Q: The target is the bacterial His-Xaa-Ser system protein HxsD, or possibly one domain of it.

Target sequence: MKEIIKKIEENKLLLTVPNSIYEKEAILNASYKYTDKCYINIEPIETITEIYFQKKNESINLESIALDFGNELIDQQIRLTTGREYKVIREELVKKAFSSISK

Starting minibinder: SGELEEIFERFYDRLREVFGVPEEDIEILKKFLKNNFTEEELKEIAKGMLKILKESKSEREFLEGFIELMKSLIAISEEKESQ

Structure prediction before any mutation:
């Protein structure tokens, strides 16, 4: 996974991720887990998505959150891919489960 | 046998835990197995299921094993139909 982390201000950090790897849904799902600690703004721009993190209070370590978010994002993207494989398999199982041998 | 059905039920329980699969999907899987495989083949499938249960060390490893097993069984069932 490639990520670019850039500190913008004391309380604000930018994480840039490639759209070729991470889908919007994975980014949203990962972001949801950190909305209790950060204000999060997500801006997709052609081939990349910029994700801005602004801490809600001074005790929050933005760099640690950005690193944990990177790991969570990998997990969420893999869940999407696996879920699609499951859906395809489920549809094939339905076809085979209800096919009649006598037909 | 009771041991064979116990293996299947353990596998279904793991699917419910890891994937959050609805009971409808478990019934689809049961029907797929019942309608496409003999009892002798179901014994071999149960061995594969047990191997996945014992060797997977994480939810992700279990899901990967499940997907690969299902792909294999679907392929076998398709070969039977084409003959």
């Amino acid at each position: 996974m490639k990520e670019i982390i850039k500190k913008i201000e004391e309380n604000k950090l930018l994480l840039t991720v490639p759209n070729s790897i991470y889908e919007k849904e994975a980014i949203l799902n990962a972001s949801y887990k950190y909305t209790d600690k950060c204000y999060i703004n997500i801006e997709p721009i052609e081939t990349i998505t910029e994700i801005y993190f602004q801490k809600k209070n001074e005790s929050i370590n933005l760099e640690s959150i950005a690193l944990d978010f990177g790991n969570e994002l990998i997990d969420q993207q893999i869940r999407l891919t696996t879920g699609r494989e499951y859906k395809v398999i489920r549809e094939e199982l339905v076809k085979k489960a209800f096919s009649s041998i006598s037909k | 046998s009771g041991e064979l059905e116990e293996i299947f039920e353990r596998f279904y329980d793991r699917l419910r835990e890891v994937f959050g699969v609805p009971e409808e999907d478990i019934e689809i899987l049961k029907k797929f197995l019942k309608n496409n495989f003999t009892e002798e083949e179901l014994k071999e499938i149960a061995k594969g299921m047990l191997k996945i249960l014992k060797e997977s060390k994480s939810e992700r490893e279990f899901l990967e094993g499940f997907i690969e097993l299902m792909k294999s069984l679907i392929a076998i069932s398709e070969e039977k139909e084409s003959q």

A: All structures and binding outcomes here are computed predictions, not measurements.

Q: Could E24S, F32D and K71R give the binder a tighter hold on the target?

A: No, a far looser hold is predicted, so the starting design stays. Binder E24 and K71 form salt bridges with target R90 and E85, while F32 rests against target L93, K96 and A97. The mutant has no reliable pose. Putting a charge on that largely nonpolar patch may be costly, but the three swaps cannot be separated.

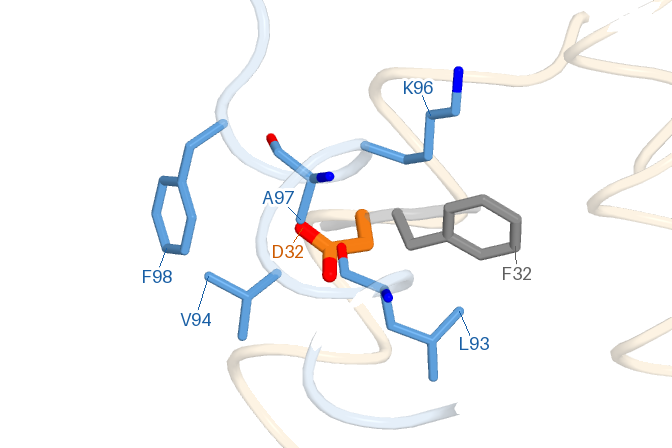
F32D, overlaid on the earlier pose near target L93, K96 and A97, with the old side chain gray, the new one orange and target residues blue. These views use one predicted model apiece and draw its polar contacts as dashes; some don't hold up in repeat predictions, and the text doesn't count them.

Q: Does R60N represent an improvement in binding?

A: Yes, a large predicted improvement, and it becomes the best design so far. On the binder's fourth helix, R60 only leans on target I78. Asparagine keeps that contact and hydrogen-bonds to target R79 and the backbone of D75. Binder V18 and E59 also engage R79, and F19 reaches target G83. A short, neutral amide probably suits the neighborhood of R79 better than another positive charge.

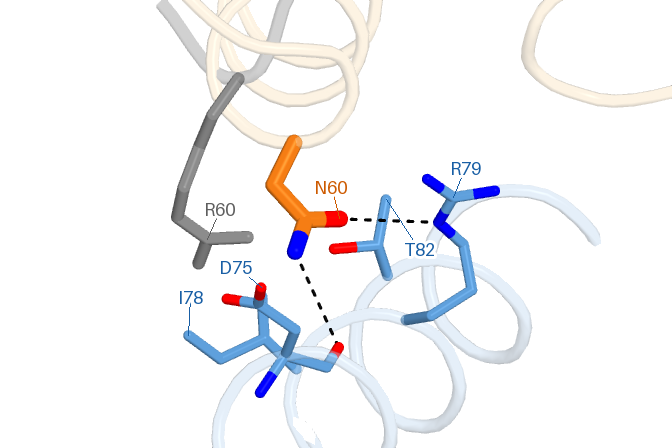
R60N beside target D75, I78 and R79.

Q: With N60 in place, is the V18L, D25G, I67H mutant better, worse or a tie?

A: Far worse in the prediction, and it is dropped. Binder V18 uses its backbone to bond with target R79, D25 links target Y86 and R90, and I67 lies against target E85, Y86 and I89. No dependable complex emerges, but glycine cannot supply the side-chain bonds of D25 and may loosen the second helix.

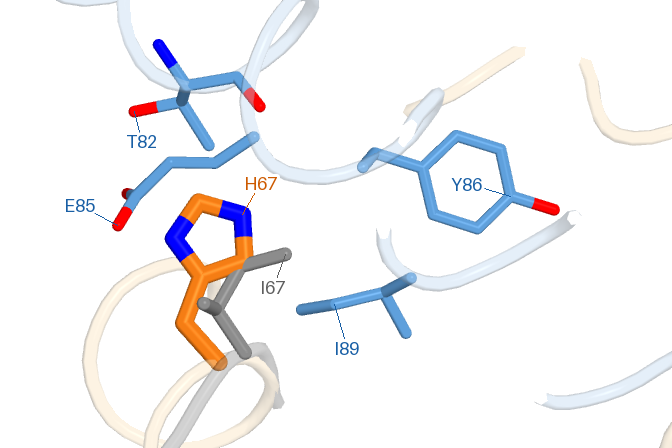
I67H, overlaid on the earlier pose near target E85, Y86 and I89.

Q: Are M70L, I74E, E78W and E81D likely to strengthen binding?

A: No, they are predicted to weaken it greatly and are set aside. Binder M70 and I74 cover target I89, E92 and L93, while E78 and E81 pair with target K96. The mutant's placement is uncertain. One plausible problem is that I74E trades a hydrophobic contact for a negative charge beside target E92.

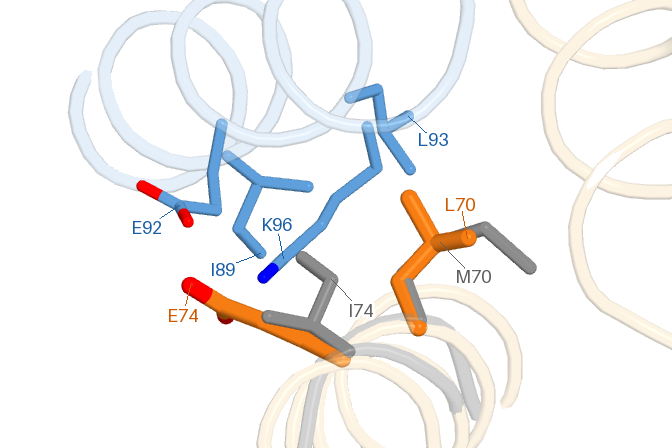
M70L and I74E, overlaid on the earlier pose near target I89, E92 and L93.

Q: Do D25N, L63Y and S77D tend to improve or spoil binding?

A: They are predicted to spoil it badly, so none is kept. Binder D25 loses the charge it offers target R90, L63 grows bulkier beside target R79 and T82, and S77, which only grazes target K96, becomes acidic. Without a trustworthy pose, the cause stays open.

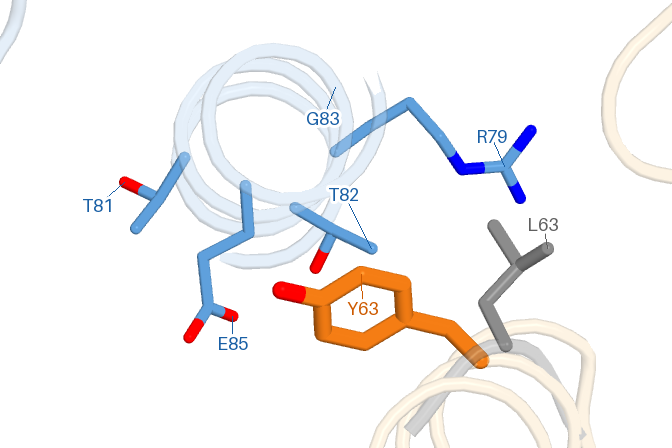
L63Y, overlaid on the earlier pose near target R79 and T82.

Q: Could E64I, I67N and E78D tighten the hold?

A: Yes, the modelled hold is tighter, and all three carry forward. Binder N67 stays against target E85 and I89, adding hydrogen bonds to E85 and the backbone of T82 that isoleucine's side chain cannot make. The shorter D78 keeps the bridge to target K96 without crowding the like-charged E92, although binder E68 now approaches target E85. Position 64, previously without steady contact, brushes target I78 and T82. Better polar matching may explain the gain.

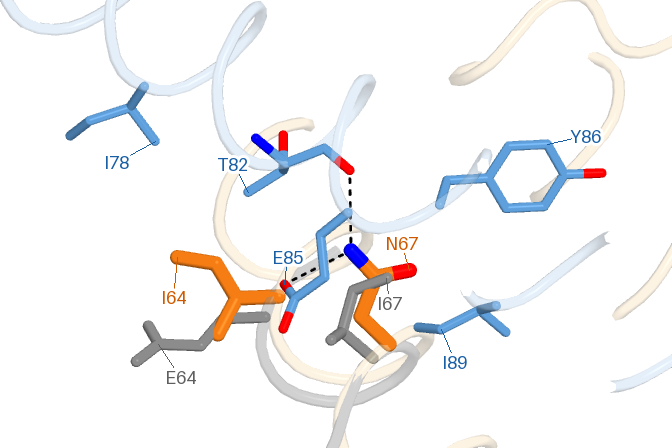
I67N and E64I near target I78, T82, E85 and I89.

Q: Is L63F an improvement on that design?

A: No, predicted binding is about the same, and leucine stays. Binder L63 touches target R79, whereas phenylalanine meets T82 and Y86. Binder N67 gains contact with Y86 while V21 loses it, so the changes may cancel.

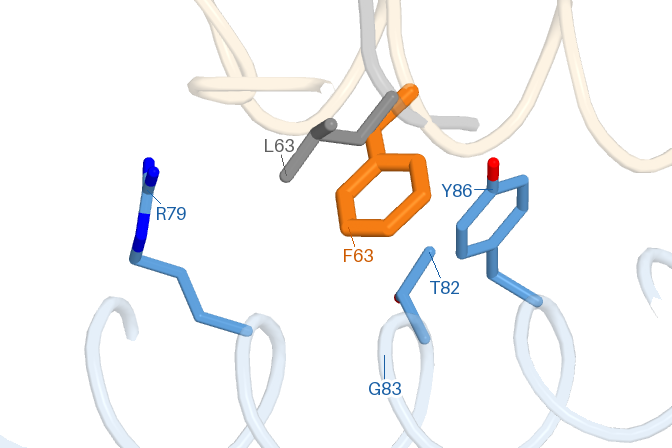
L63F among target R79, T82 and Y86.

Q: How would you tag F19L, D25S, F32V and E81H: better, worse or tie?

A: Far worse, as computed, so they are discarded. Binder L19 keeps target Y86 but loses G83. S25 has a hydrogen bond to target R90 in place of the salt bridge and the bond to Y86, and H81 gives up the bridge to target K96. V32 retains its partners, yet neighboring binder K31, N35 and N36 lose their contacts with target K96 through F98. The smaller side chain may support that region less well.

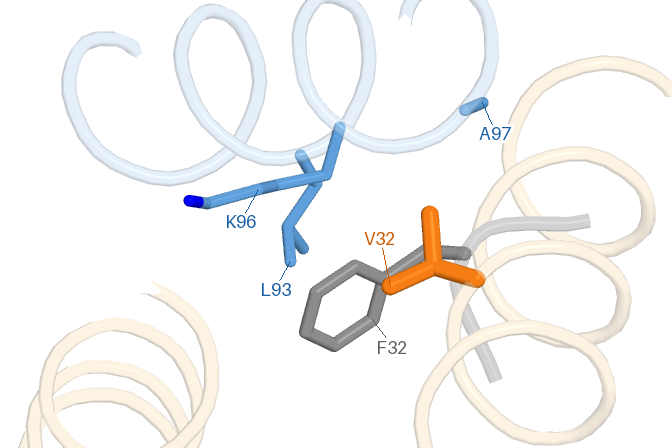
F32V against target L93, K96 and A97.

Q: Are E6R, F19P, K31R and E40K likely to strengthen binding?

A: Yes, stronger binding is predicted, making this the best design so far. Binder R31 keeps lysine's contacts with target A97 and F98 and adds a hydrogen bond to the A97 backbone. P19, in a loop, gives up target G83 and Y86, while positions 6 and 40 have no steady contact before or after. Binder N60 gains another bond to target D75, L63 shifts from target R79 toward Y86, and N67 loses its bond to target E85. These mixed changes single out no cause.

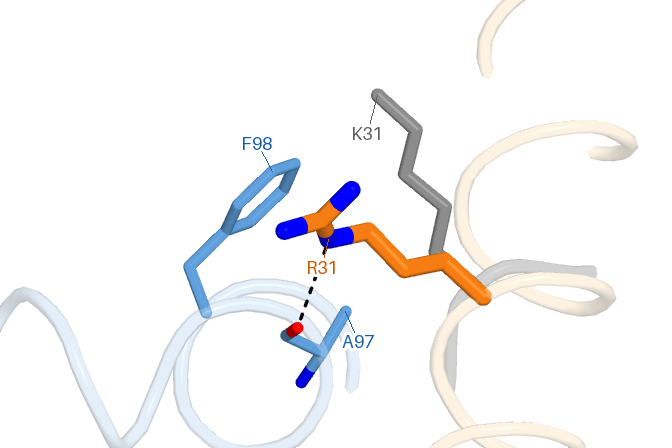
K31R beside target A97 and F98.

Q: Does D78N tend to help or hurt binding?

A: It seems to do neither in the prediction, so D78 remains. Its salt bridge to target K96 becomes a hydrogen bond, and binder S77 adds another. Neutral polar groups apparently can compensate here.

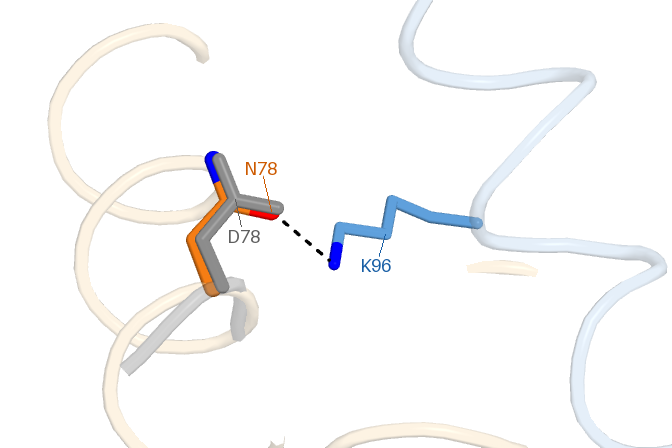
D78N beside target K96.

Q: Could D25N, N67S, D78N and E81R give a tighter hold?

A: No, the predicted hold is much looser, and the best design so far stands. The swaps remove the acids facing target R90 and K96 and shorten binder N67, which bonds to the backbone of target T82. No convincing pose results. Since D78N is tolerated alone, the other swaps or their combination are the likelier cause.

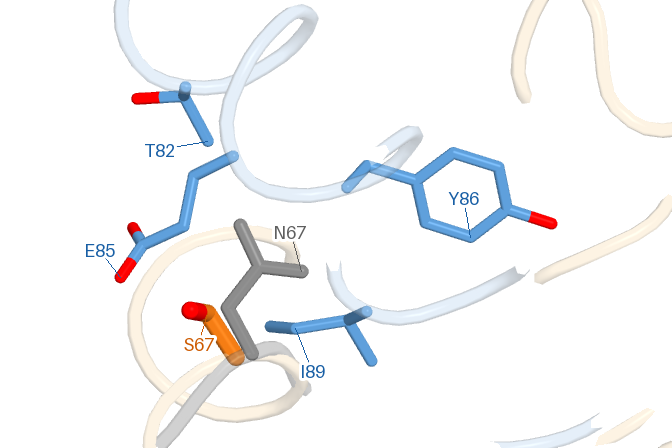
N67S, overlaid on the earlier pose near target T82, E85, Y86 and I89.

Q: Does N60G improve binding?

A: No, it is a predicted regression, and N60 stays. Asparagine bonds to both the side chain and backbone of target D75 and nestles against I78 and R79. Glycine only skims target I78 and T82. With arginine also faring worse, this position seems to favor a compact hydrogen-bonding side chain.

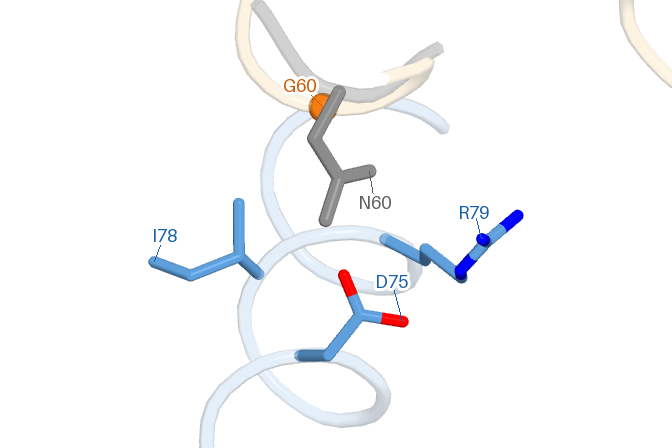
N60G near target D75, I78 and R79.

Q: Better, worse or tie for E24S, L63F, F66I and E81K?

A: Worse, by prediction, so none carries forward. Binder S24 loses the bridge to target R90, I66 loses target Y86, and F63 touches Y86 but no longer T82. K81 trades the bridge to target K96 for a hydrogen bond to S99, and the bridge from binder E59 to target R79 also disappears. These losses may add up.

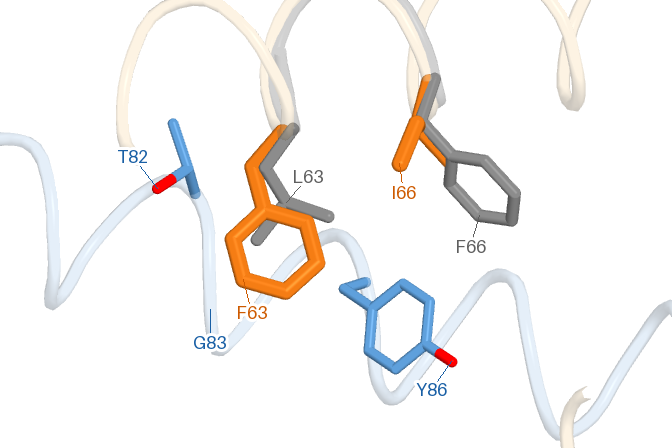
L63F and F66I near target T82 and Y86.

Q: Is E81L likely to strengthen binding?

A: No, it is predicted to be neutral, and E81 is retained. Leucine barely reaches target K96, where glutamate forms a salt bridge. That bridge seems dispensable, perhaps because binder D78 still pairs with the same lysine.

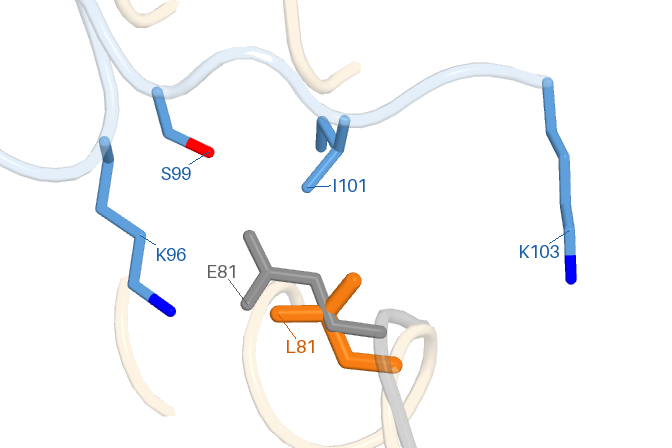
E81L near target K96.

Q: Do T38N, K40E and L63M improve or spoil binding?

A: Neither, according to the prediction, so they are left out. Binder positions 38 and 40 still make no steady contact, and methionine covers target T82 and Y86 as leucine does. Small contact gains elsewhere bring no clear benefit.

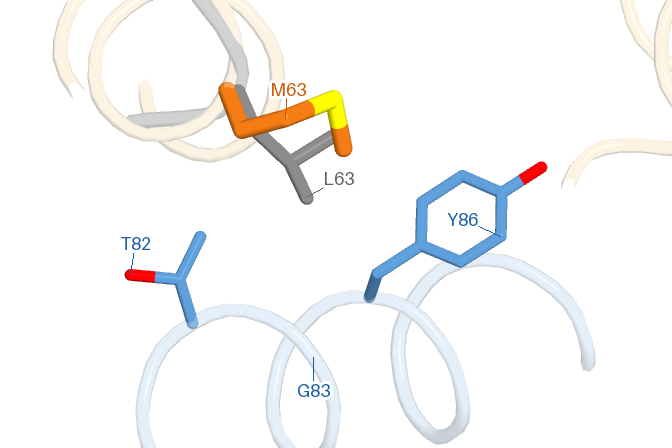
L63M against target T82 and Y86.

Q: Could R31E tighten the hold?

A: No, the modelled hold stays similar, and R31 remains. Glutamate loses the contact and backbone bond with target A97 but still touches F98. That bond therefore seems unlikely to explain the earlier gain from the mutant containing K31R.

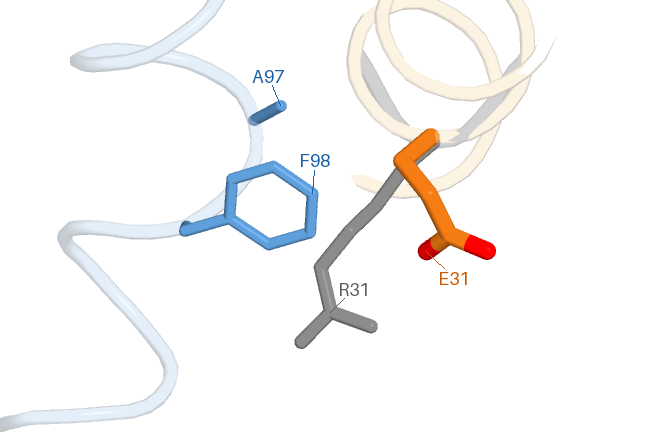
R31E beside target A97 and F98.

Q: Do M70L, I74K, S77Y and E81G represent an improvement?

A: No, a large predicted regression, so they are dropped. Binder L70 keeps target I89 and L93 and adds Y86, Y77 still touches target K96, and G81 loses its bridge. K74 leaves target L93 and brings a positive charge close to K96. Binder I28, R31 and F32 also lose contacts. Both mutants with a charge at position 74 fare badly, suggesting a hydrophobic preference, though both also contain M70L and other swaps.

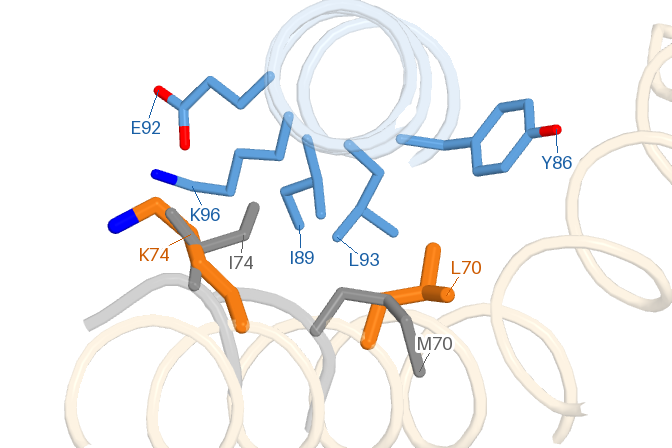
I74K and M70L near target I89, E92, L93 and K96.

Q: Which design is best overall?

A: The one combining E6R, F19P, K31R, E40K, R60N, E64I, I67N and E78D. It has a confidently modelled interface and is predicted to bind far better than the start.

Final sequence: SGELERIFERFYDRLREVPGVPEEDIEILKRFLKNNFTEKELKEIAKGMLKILKESKSENEFLIGFNELMKSLIAISDEKESQ

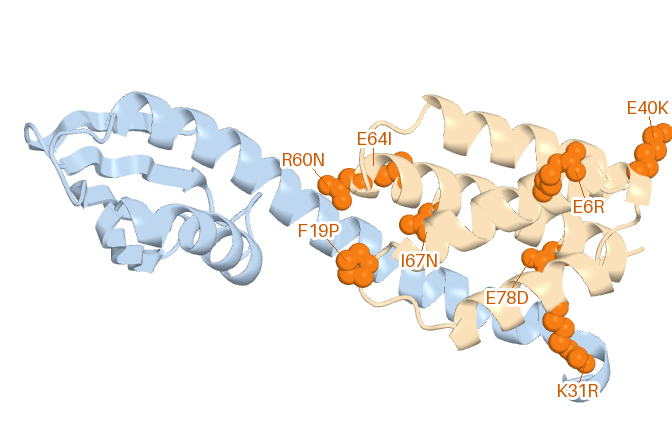
The final complex, with the target pale blue, the binder pale orange and side chains that differ from the start as orange spheres.

Q: What does this target want from a binder?

A: The predictions favor the binder's second and fourth helices lying along the target's helical stretch from D75 to F98. The clearest preference is asparagine at binder position 60, beside target D75 and R79, rather than arginine or glycine.

Evidence from combined swaps favors hydrophobic binder I28, F32, F66, M70 and I74 over target Y86, I89, L93 and A97. It also supports acidic binder E24 and D25 facing target R90, and N67 bonding to the backbone of target T82. Binder position 63 accepts leucine, methionine or phenylalanine, while 31, 78 and 81 each tolerate a change of charge.

The predictions argue against putting charges at binder positions 32 or 74, shrinking F32, removing the acid at 25, or stripping several salt bridges at once.